Antibody mutations against a bacterial thiamine biosynthesis protein

Target sequence: MRAIVVNGRAMPIPGGGCVADLVEALGHTGKRIAVELNGDIVPRGRYRDVALNAGDHIEIVIAVGGG

Starting antibody Fv: VH: QVQLPESGPRLVKPSETLSLTCSVSGESISNYLKLWTWIRQHPGKGLEWIGNIHVVSVTEYSPSLKTRLTISIDTSKNQFYLRLNSATAADTAVYYCARIDLLDGEEELIHYGMSVWGQGTTVTVSS VL: DIVMTQSPLSLPVTPGEPASISCRSSQSLLNSNGNNLLDWYLQKPGQSPQLLIYLASNRASGVPDRFSGSGSGTYFTLKISRVEAEDVGVYYCMQSHQSPYTFGQGTKVEIK

This is the structural model for those sequences.
């Protein structure tokens, strides 16, 4: 299985294969979050357009709920 | 210790849906480093892989069954399910659920074998 | 689909003697990390299958050291250095290199 690293934890690439699918799989849809892919900010409007690749490092920071 | 009991009807009429439950006890089904698997064994025959489900990744199906097959997961009940529509006598088998362990290997998760198996449940498709 | 072919299909054994089972795959099972995605399972009479060997050569937890796996690419071997009565059953190889996962036909090991 192709793998990514999200907030320091290994996981497989979610079904659908884009940043939007990752956000949905982790239950963050609709929350105020910031997403970095390999050090670069992914704007919310681009989540569906940005593909995930094996070895990608994603950092997700939740602004609401103290996360 | 981890256990994977299978449950569901033992007798299914032709054209009806074969539905099975695998109940996971002793650990959480919600684990990124595990795959949950269905395997079957026809009378007097070898083992046949049916499909895998992961808590967040793509579900995989055997191509020979794909058009009739749904595998699903319910993390709140710690269970995963097999649904095979339009059953025929050819679907008579012992059905096993199993757990595949995954190891973090750089850019991929590596299969570490089906380390835990259910006891198996016999399903007969007959009028 | 990757076809897995086992030999022999029937293996009568005498306790205390060695046994060997081979498995051939129609395609290489070697992944990009150098791992061979090949497992060995034993199904004892009346029981569920149990994992013996993963990644071609690693013994699963609790498996005696008389079992060993070897091979790479398309040809693999399971060896039992000294067969015991409890080792009877059907042995399967399985590949997880690509979907669909496929098993060999099985090798029935029984006491002579």
């Amino acid at each position: 299985m192709r793998a990514i690293v999200v907030n320091g934890r290994a996981m497989p690439i979610p079904g659908g294969g884009c940043v939007a699918d990752l956000v949905e799989a982790l239950g963050h849809t609709g929350k105020r979050i910031a997403v970095e892919l390999n050090g670069d900010i992914v704007p919310r409007g681009r989540y569906r357009d940005v593909a995930l690749n094996a070895g990608d490092h994603i950092e997700i920071v939740i602004a609401v709920g103290g996360g | 210790q981890v256990q994977l009991p299978e449950s569901g009807p033992r007798l299914v009429k032709p054209s009806e849906t074969l539905s099975l439950t695998c109940s996971v006890s002793g650990e959480s089904i919600s684990n990124y480093l595990k795959l949950w698997t269905w395997i079957r064994q026809h009378p007097g025959k070898g083992l046949e892989w049916i499909g895998n489900i992961h808590v967040v990744s793509v579900t995989e199906y055997s191509p020979s069954l794909k058009t009739r097959l749904t595998i699903s997961i319910d993390t709140s009940k710690n269970q995963f399910y097999l649904r095979l529509n339009s059953a025929t006598a050819a679907d008579t088998a012992v059905y096993y659920c199993a757990r595949i362990d995954l190891l973090d290997g750089e850019e991929e998760l590596i299969h570490y074998g089906m380390s835990v198996w259910g006891q198996g449940t016999t399903v007969t498709v007959s009028s | 689909d990757i076809v897995m072919t086992q030999s022999p299909l029937s293996l009568p054994v005498t306790p205390g003697e060695p046994a060997s089972i081979s498995c051939r795959s129609s395609q290489s099972l070697l992944n990009s990390n150098g791992n061979n995605l090949l497992d060995w399972y034993l199904q004892k009479p009346g029981q569920s299958p149990q994992l013996l060997i993963y990644l071609a050569s690693n013994r699963a937890s609790g498996v005696p050291d008389r079992f060993s796996g070897s091979g790479s690419g398309t040809y693999f071997t399971l060896k039992i250095s000294r067969v015991e009565a409890e080792d009877v059953g059907v042995y399967y190889c399985m590949q997880s290199h690509q979907s669909p996962y496929t098993f060999g036909q099985g090798t029935k090991v029984e006491i002579k």

The site centres on the target's strand residues Met1 to Ala3 and Arg9 to Pro12, with loop residues Ile13 to Gly15, Ala54 and Gly55, and helical Ala25 and Leu26. The antibody meets it through the three VH loops, CDR-H1, H2 and H3. Numbering is sequential along each chain, and residues without a VH or VL label belong to the target.

Every structure and binding effect here is a computer prediction, not a measurement. Each mutant is built on and compared with the template, the best design so far.

Mutant 1. In CDR-H1, VH Tyr32 packs on Met11 and VH Leu35 on Met1. What follows from VH Tyr32 to Thr with VH Leu35 to Trp? Result: Predicted binding is reduced, and the model finds no reliable pose. Shrinking one side chain and enlarging the other may spoil the fit against both methionines.

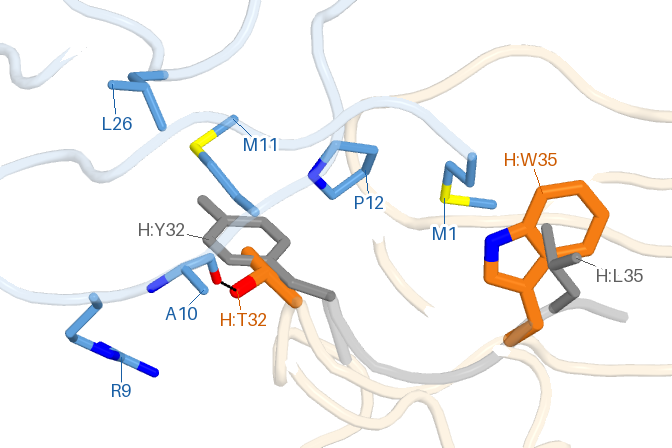
VH Tyr32 to Thr and VH Leu35 to Trp near Met1 and Met11, with old side chains gray, new ones orange and target residues blue. Each close-up shows one of several predicted models, with close polar atoms joined by dashes; the text counts only contacts that most of the models share.

Mutant 2. VH Val56 contacts Met11, Pro12 and Ala25, VH Ser57 contacts Pro12, and VH Leu102 contacts Met1. How do VH Val56 to Leu, VH Ser57 to Phe and VH Leu102 to Asn fare together? Result: The modelled interface deteriorates sharply, leaving the binding position uncertain. Crowding in CDR-H2 or lost nonpolar contact with Met1 could be responsible.

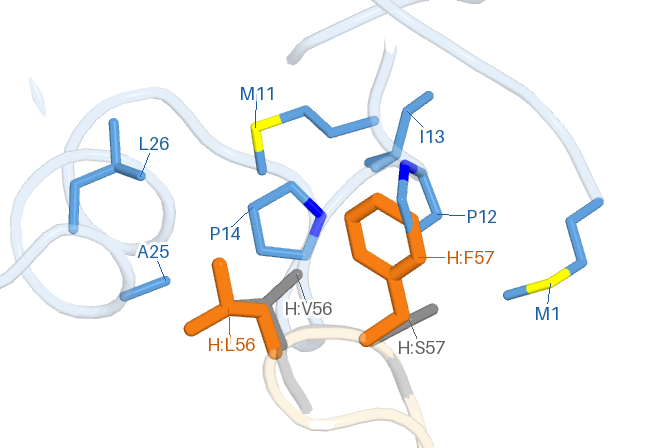
VH Val56 to Leu and VH Ser57 to Phe, overlaid on the template's pose near Met11, Pro12 and Ala25.

Mutant 3. VH Leu109, in CDR-H3, forms a backbone hydrogen bond with Met1 and packs on Ala3, Met11 and Pro12. What if VH Leu109 to Val joins VH Tyr32 to Phe, beside Met11? Result: The mutant is predicted to bind much more weakly and cannot be placed with confidence. Valine may be too short to span this patch, though the missing tyrosine hydroxyl could also matter.

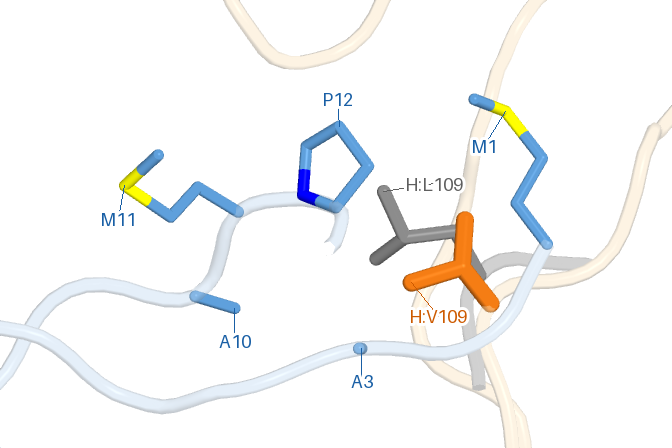
VH Leu109 to Val, overlaid on the template's pose near Met1, Ala3, Met11 and Pro12.

Mutant 4. VH Glu107 pairs its backbone with Ala3 and lies against Ala54 and Gly55. What comes of VH Glu107 to Thr, plus VH Val56 to Tyr and VH Leu109 to Tyr, both beside Met11 and Pro12? Result: Predicted binding is reduced, with no dependable pose. Two large rings may crowd the same stretch of target.

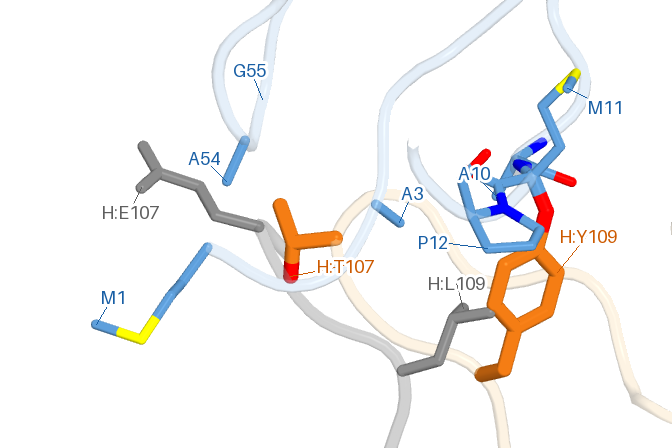
VH Leu109 to Tyr and VH Glu107 to Thr near Met1, Ala3, Ala54 and Gly55.

Mutant 5. VH Ser57 rests on Pro12, VH Val58 grazes Gly15, and VH Tyr112 has no consistent contact. What do VH Ser57 to Asn, VH Val58 to Thr and VH Tyr112 to Gln do? Result: The modelled interface improves greatly, and this mutant becomes the template. VH Thr58 packs on Pro12 and hydrogen-bonds to the Ile13 backbone, while VH Asn57 only brushes Gly15 and VH Gln112 stays out of steady contact. VH Val56 gains Pro14, VH Asp104 gains a hydrogen bond to the Ala10 backbone, and VH Glu107 loses Ala54. Threonine adds a hydroxyl to a valine-like shape, a plausible advantage beside exposed backbone, but its contribution is not isolated.

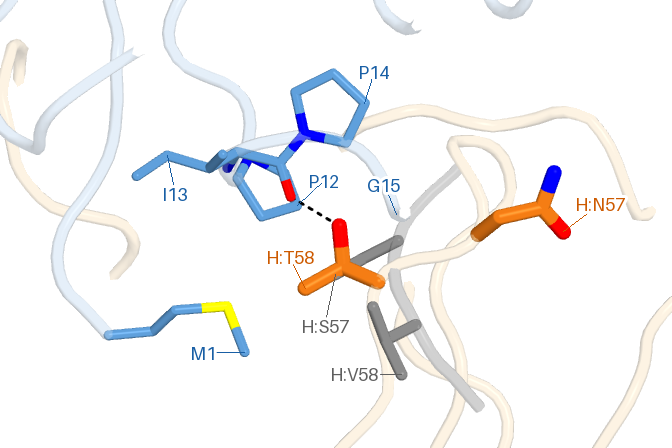
VH Val58 to Thr and VH Ser57 to Asn near Pro12, Ile13 and Gly15.

Mutant 6. VH Asp104 packs on and hydrogen-bonds to Ala10, which VH Leu109 now also touches. What is the effect of VH Asp104 to Gln with VH Leu109 to Val? Result: Predicted binding is greatly reduced, and no trustworthy pose emerges. Sharing this valine with mutant 3 casts suspicion on it without proving it the cause.

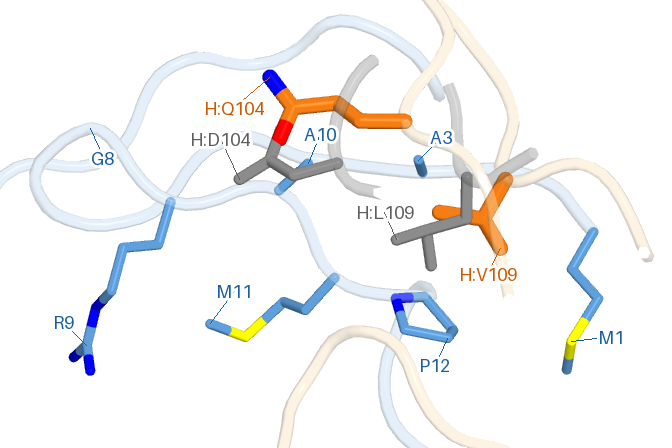
VH Leu109 to Val and VH Asp104 to Gln near Met1, Ala10 and Met11.

Mutant 7. VH Val55, in CDR-H2, makes no lasting target contact. What does VH Val55 to Phe change? Result: The mutant is predicted to bind more tightly and becomes the template. The ring packs on Leu26, and VH Val56 picks up contact with Met11. Phenylalanine probably reaches nonpolar helix surface that valine cannot.

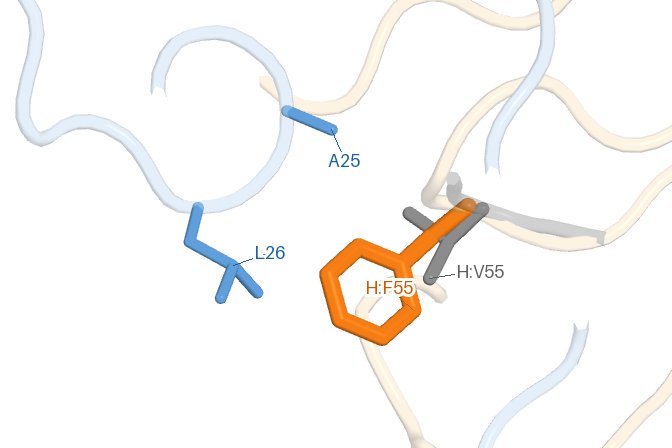
VH Val55 to Phe near Ala25 and Leu26.

Mutant 8. VH Leu109 touches Met1, Ala3, Ala10, Met11 and Pro12. How does VH Leu109 to Phe fare alone? Result: The modelled interface deteriorates severely, and the pose becomes uncertain. Both residues are hydrophobic, so shape is the likely issue, with a flat ring fitting less well than leucine's branched tip.

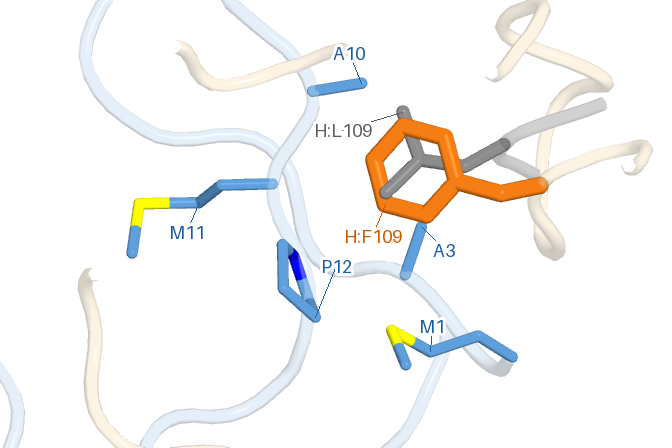
VH Leu109 to Phe near Met1, Ala3, Ala10, Met11 and Pro12.

Mutant 9. VH Leu35 contacts Met1, VH Phe55 contacts Leu26, and VH Glu107 pairs with Ala3 while touching Gly55 and His57. What happens with VH Leu35 to Asp, VH Phe55 to Asn and VH Glu107 to Met? Result: The mutant is predicted to bind far more weakly, without a convincing pose. Placing polar groups against two hydrophobic target residues may be costly.

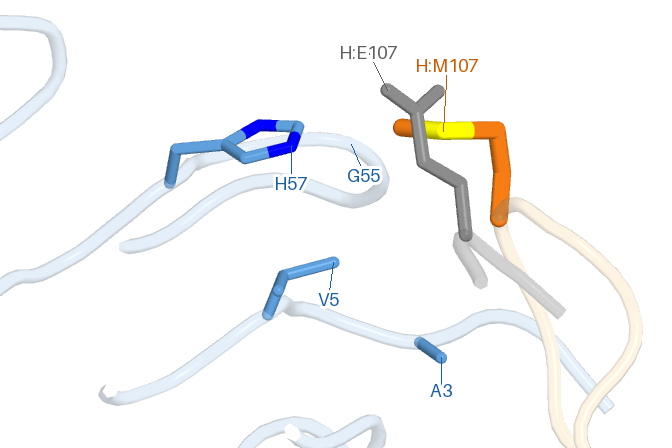
VH Glu107 to Met, overlaid on the template's pose near Ala3, Gly55 and His57.

Mutant 10. VH Phe55 packs on Leu26, VH Asn57 skims Gly15, and VH Glu106 skims Ala3, Val5 and Ala10. What about VH Phe55 to Trp, VH Asn57 to Asp and VH Glu106 to Pro? Result: Predicted binding is reduced. VH Trp55 keeps Leu26, VH Asp57 still skims Gly15, and VH Pro106 grazes Gly55. However, VH Tyr32 loses Leu26, VH Glu107 loses His57, and VH Asp104 loses its hydrogen bond. The larger ring or the rigid proline may shift neighbouring residues.

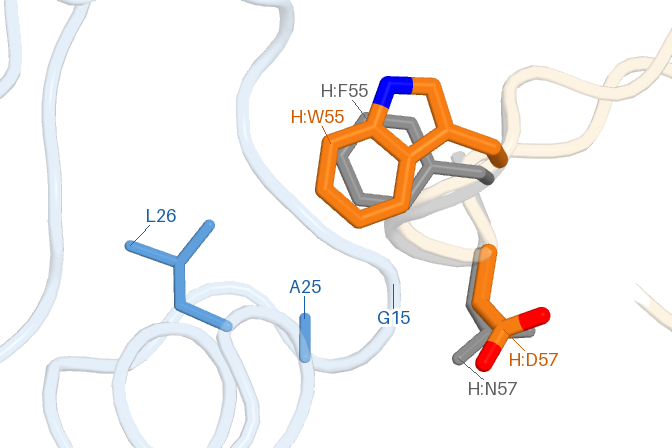
VH Phe55 to Trp and VH Asn57 to Asp near Gly15, Ala25 and Leu26.

Mutant 11. VH Asn52 lightly touches Met1, VH Phe55 meets Leu26, and VH Asp104 bonds to Ala10. Where do VH Asn52 to Thr, VH Phe55 to His and VH Asp104 to Asn lead? Result: The modelled interface deteriorates markedly. VH Thr52 and VH His55 lack steady contacts, and VH Asn104 packs on Ala10 without the hydrogen bond. VH Tyr32 loses Leu26, VH Glu60 loses Met1, and VH Glu107 loses His57. Histidine's smaller, polar ring may be a poor partner for Leu26.

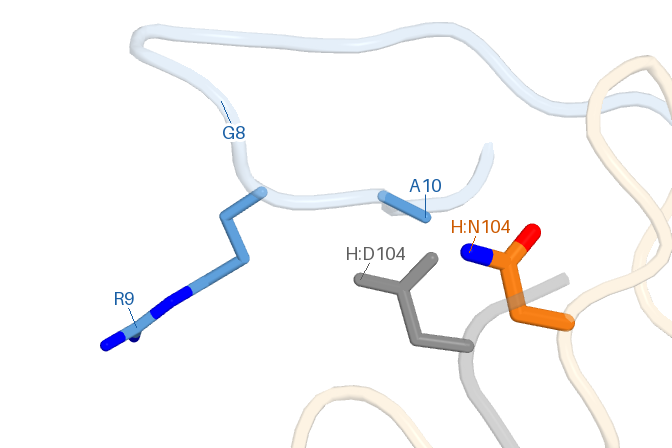
VH Asp104 to Asn near Gly8, Arg9 and Ala10.

Mutant 12. VH Tyr32 packs on Arg9, Met11 and Leu26, VH Asn57 brushes Gly15, and VH Leu109 covers the patch around Met1 and Met11. How do VH Tyr32 to Lys, VH Asn57 to Asp and VH Leu109 to Asn perform? Result: Predicted binding is strongly reduced, and the placement is unreliable. Asparagine brings polarity to a nonpolar patch, and lysine may be repelled by Arg9.

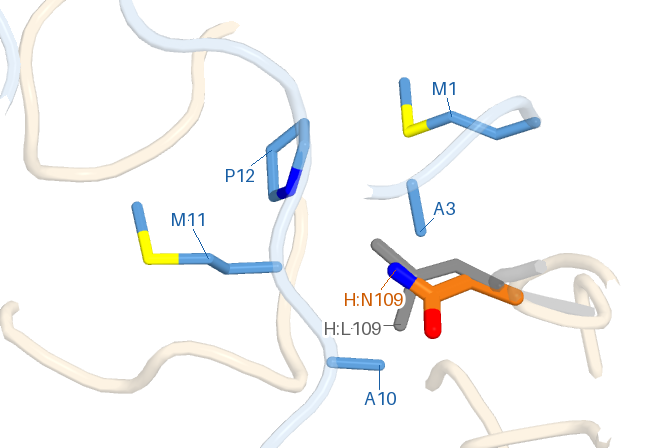
VH Leu109 to Asn, overlaid on the template's pose near Met1, Ala3, Met11 and Pro12.

Mutant 13. With VH Tyr32 against Arg9, Met11 and Leu26, what does VH Tyr32 to Trp do alone? Result: The mutant is predicted to bind more weakly. Tryptophan retains Met11 and Leu26 but not Arg9, while VH Val56 loses Met11 and VH Glu107 loses Gly55. Tyrosine's size and hydroxyl together seem better matched to this partly polar spot.

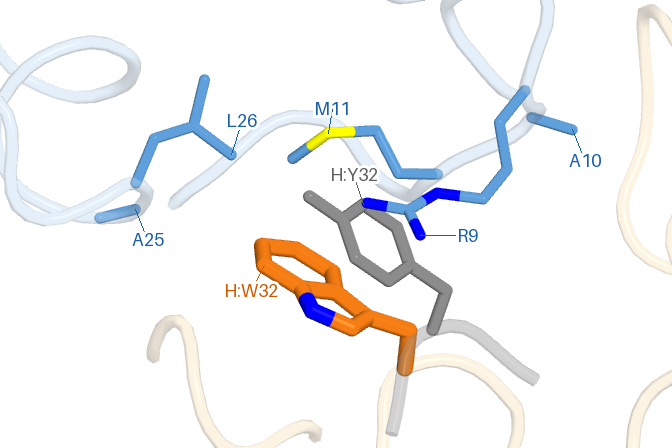
VH Tyr32 to Trp near Arg9, Met11 and Leu26.

Mutant 14. VH Asn52 grazes Met1, VH Glu108 grazes Met1, Ala3 and Ala10, and VH Leu109 packs on those three plus Met11 and Pro12. What follows from VH Asn52 to Asp, VH Glu108 to Asp and VH Leu109 to Met? Result: The modelled interface deteriorates. VH Met109 keeps all of leucine's contacts, VH Asp108 brushes Met1 to Ala3, and VH Asp52 has no steady partner. VH Glu107 trades His57 for Ala54, VH Glu60 loses Met1, and VH Asp104 loses its hydrogen bond. These shifts point to no single cause.

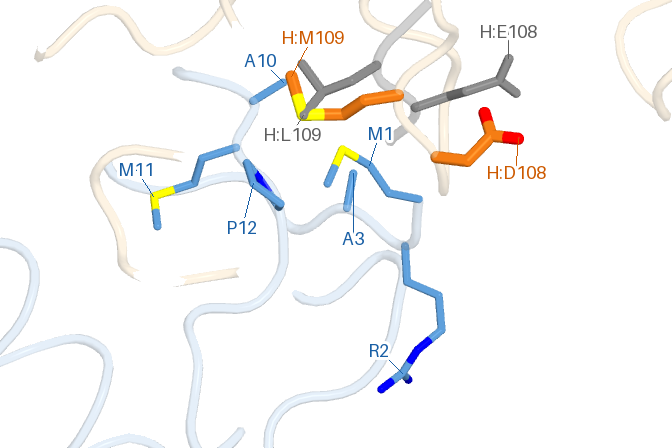
VH Leu109 to Met and VH Glu108 to Asp near Met1, Arg2, Ala3 and Met11.

Mutant 15. VH Ser30 has no regular target contact, and VH Asp104 packs on Ala10 and bonds to its backbone. What comes of VH Ser30 to Thr with VH Asp104 to Ile? Result: Predicted binding is improved, making this the template. VH Ile104 packs on Ala10 without the hydrogen bond, and VH Thr30 still has no steady contact. VH Leu102 gains Met1 and VH Glu107 trades His57 for Ala54, while VH Tyr32 loses Leu26 and VH Glu60 loses Met1. Nonpolar packing on alanine may outweigh the lost bond, although neither mutation is tested alone.

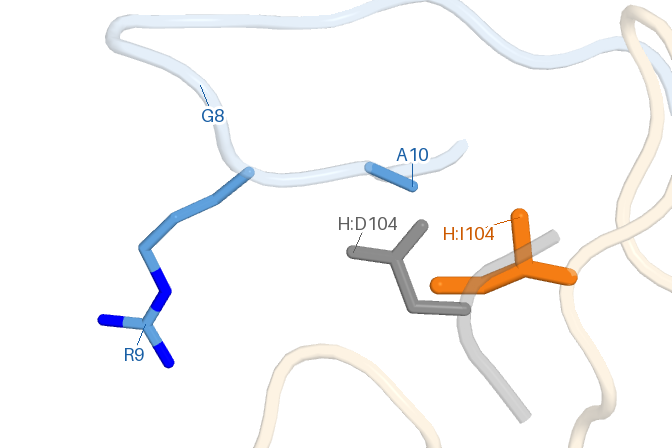
VH Asp104 to Ile near Gly8, Arg9 and Ala10.

Mutant 16. VH Leu109 bonds to the Met1 backbone and packs on Met1, Ala3, Met11 and Pro12. What does VH Leu109 to Tyr do by itself? Result: The mutant is predicted to bind more weakly. Tyrosine keeps the bond, Met1 and Pro12, but swaps Ala3 and Met11 for Arg2. VH Leu35 and VH Leu102 lose Met1, and VH Val56 loses Pro12. New contacts of VH Ile104 with Met11, VH Glu106 with Val5 and VH His111 with Met1 apparently do not compensate. A ring again seems to fit poorly, though the contacts do not explain why phenylalanine cost more on an earlier template.

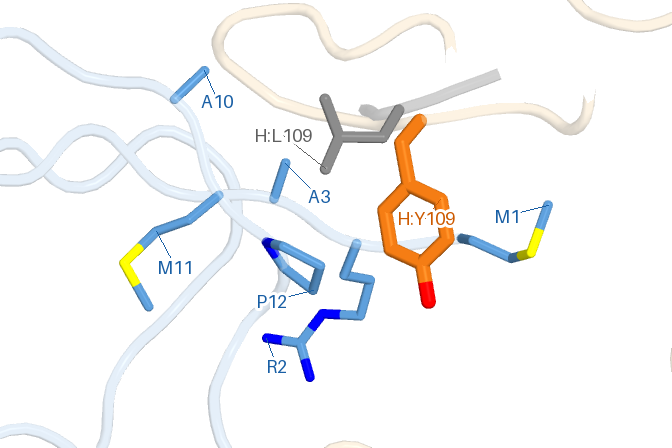
VH Leu109 to Tyr near Met1, Arg2, Ala3, Met11 and Pro12.

The best design overall is mutant 15, with a confidently modelled interface and predicted binding far better than the starting antibody's. VL is unchanged, and VH carries Ser30 to Thr, Val55 to Phe, Ser57 to Asn, Val58 to Thr, Asp104 to Ile and Tyr112 to Gln.

Final sequence: VH: QVQLPESGPRLVKPSETLSLTCSVSGESITNYLKLWTWIRQHPGKGLEWIGNIHFVNTTEYSPSLKTRLTISIDTSKNQFYLRLNSATAADTAVYYCARIDLLIGEEELIHQGMSVWGQGTTVTVSS VL: DIVMTQSPLSLPVTPGEPASISCRSSQSLLNSNGNNLLDWYLQKPGQSPQLLIYLASNRASGVPDRFSGSGSGTYFTLKISRVEAEDVGVYYCMQSHQSPYTFGQGTKVEIK

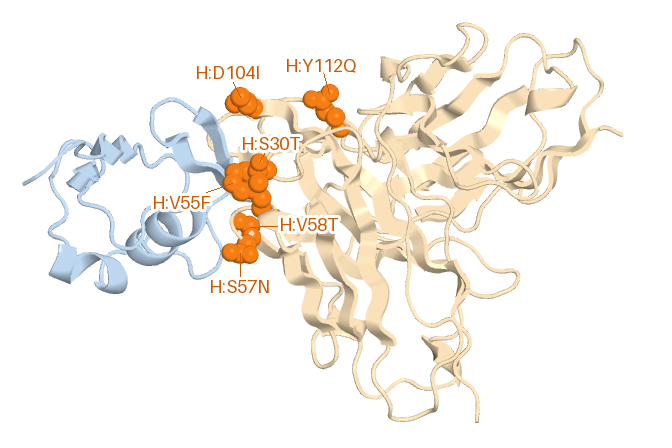
The whole final complex, with the target pale blue, the antibody pale orange and side chains that differ from the start as orange spheres.

Against this target, the predictions favor backbone pairing surrounded by well-fitted nonpolar side chains. VH Glu107 and VH Leu109 hydrogen-bond to the backbone at Ala3 and Met1, and leucine at VH 109 covers Met1, Ala3, Met11 and Pro12. Around them, VH Leu35 and VH Leu102 pack on Met1, VH Tyr32 on Arg9 and Met11, and VH His54 on Pro12. Compact VH Val56 contacts Met11, Pro12, Pro14 and Ala25 and bonds to the Gly15 backbone.

The predictions also favor phenylalanine at VH 55 to reach Leu26 and, on evidence from combined mutations, a small hydroxyl-bearing residue at VH 58 for the Ile13 backbone and an aliphatic one at VH 104 for Ala10. They argue most directly against aromatic rings at VH 109 and tryptophan at VH 32. Less certainly, they discourage shortening VH 109 or putting polar side chains at VH 35, 55, 102 and 109, which face hydrophobic target surface.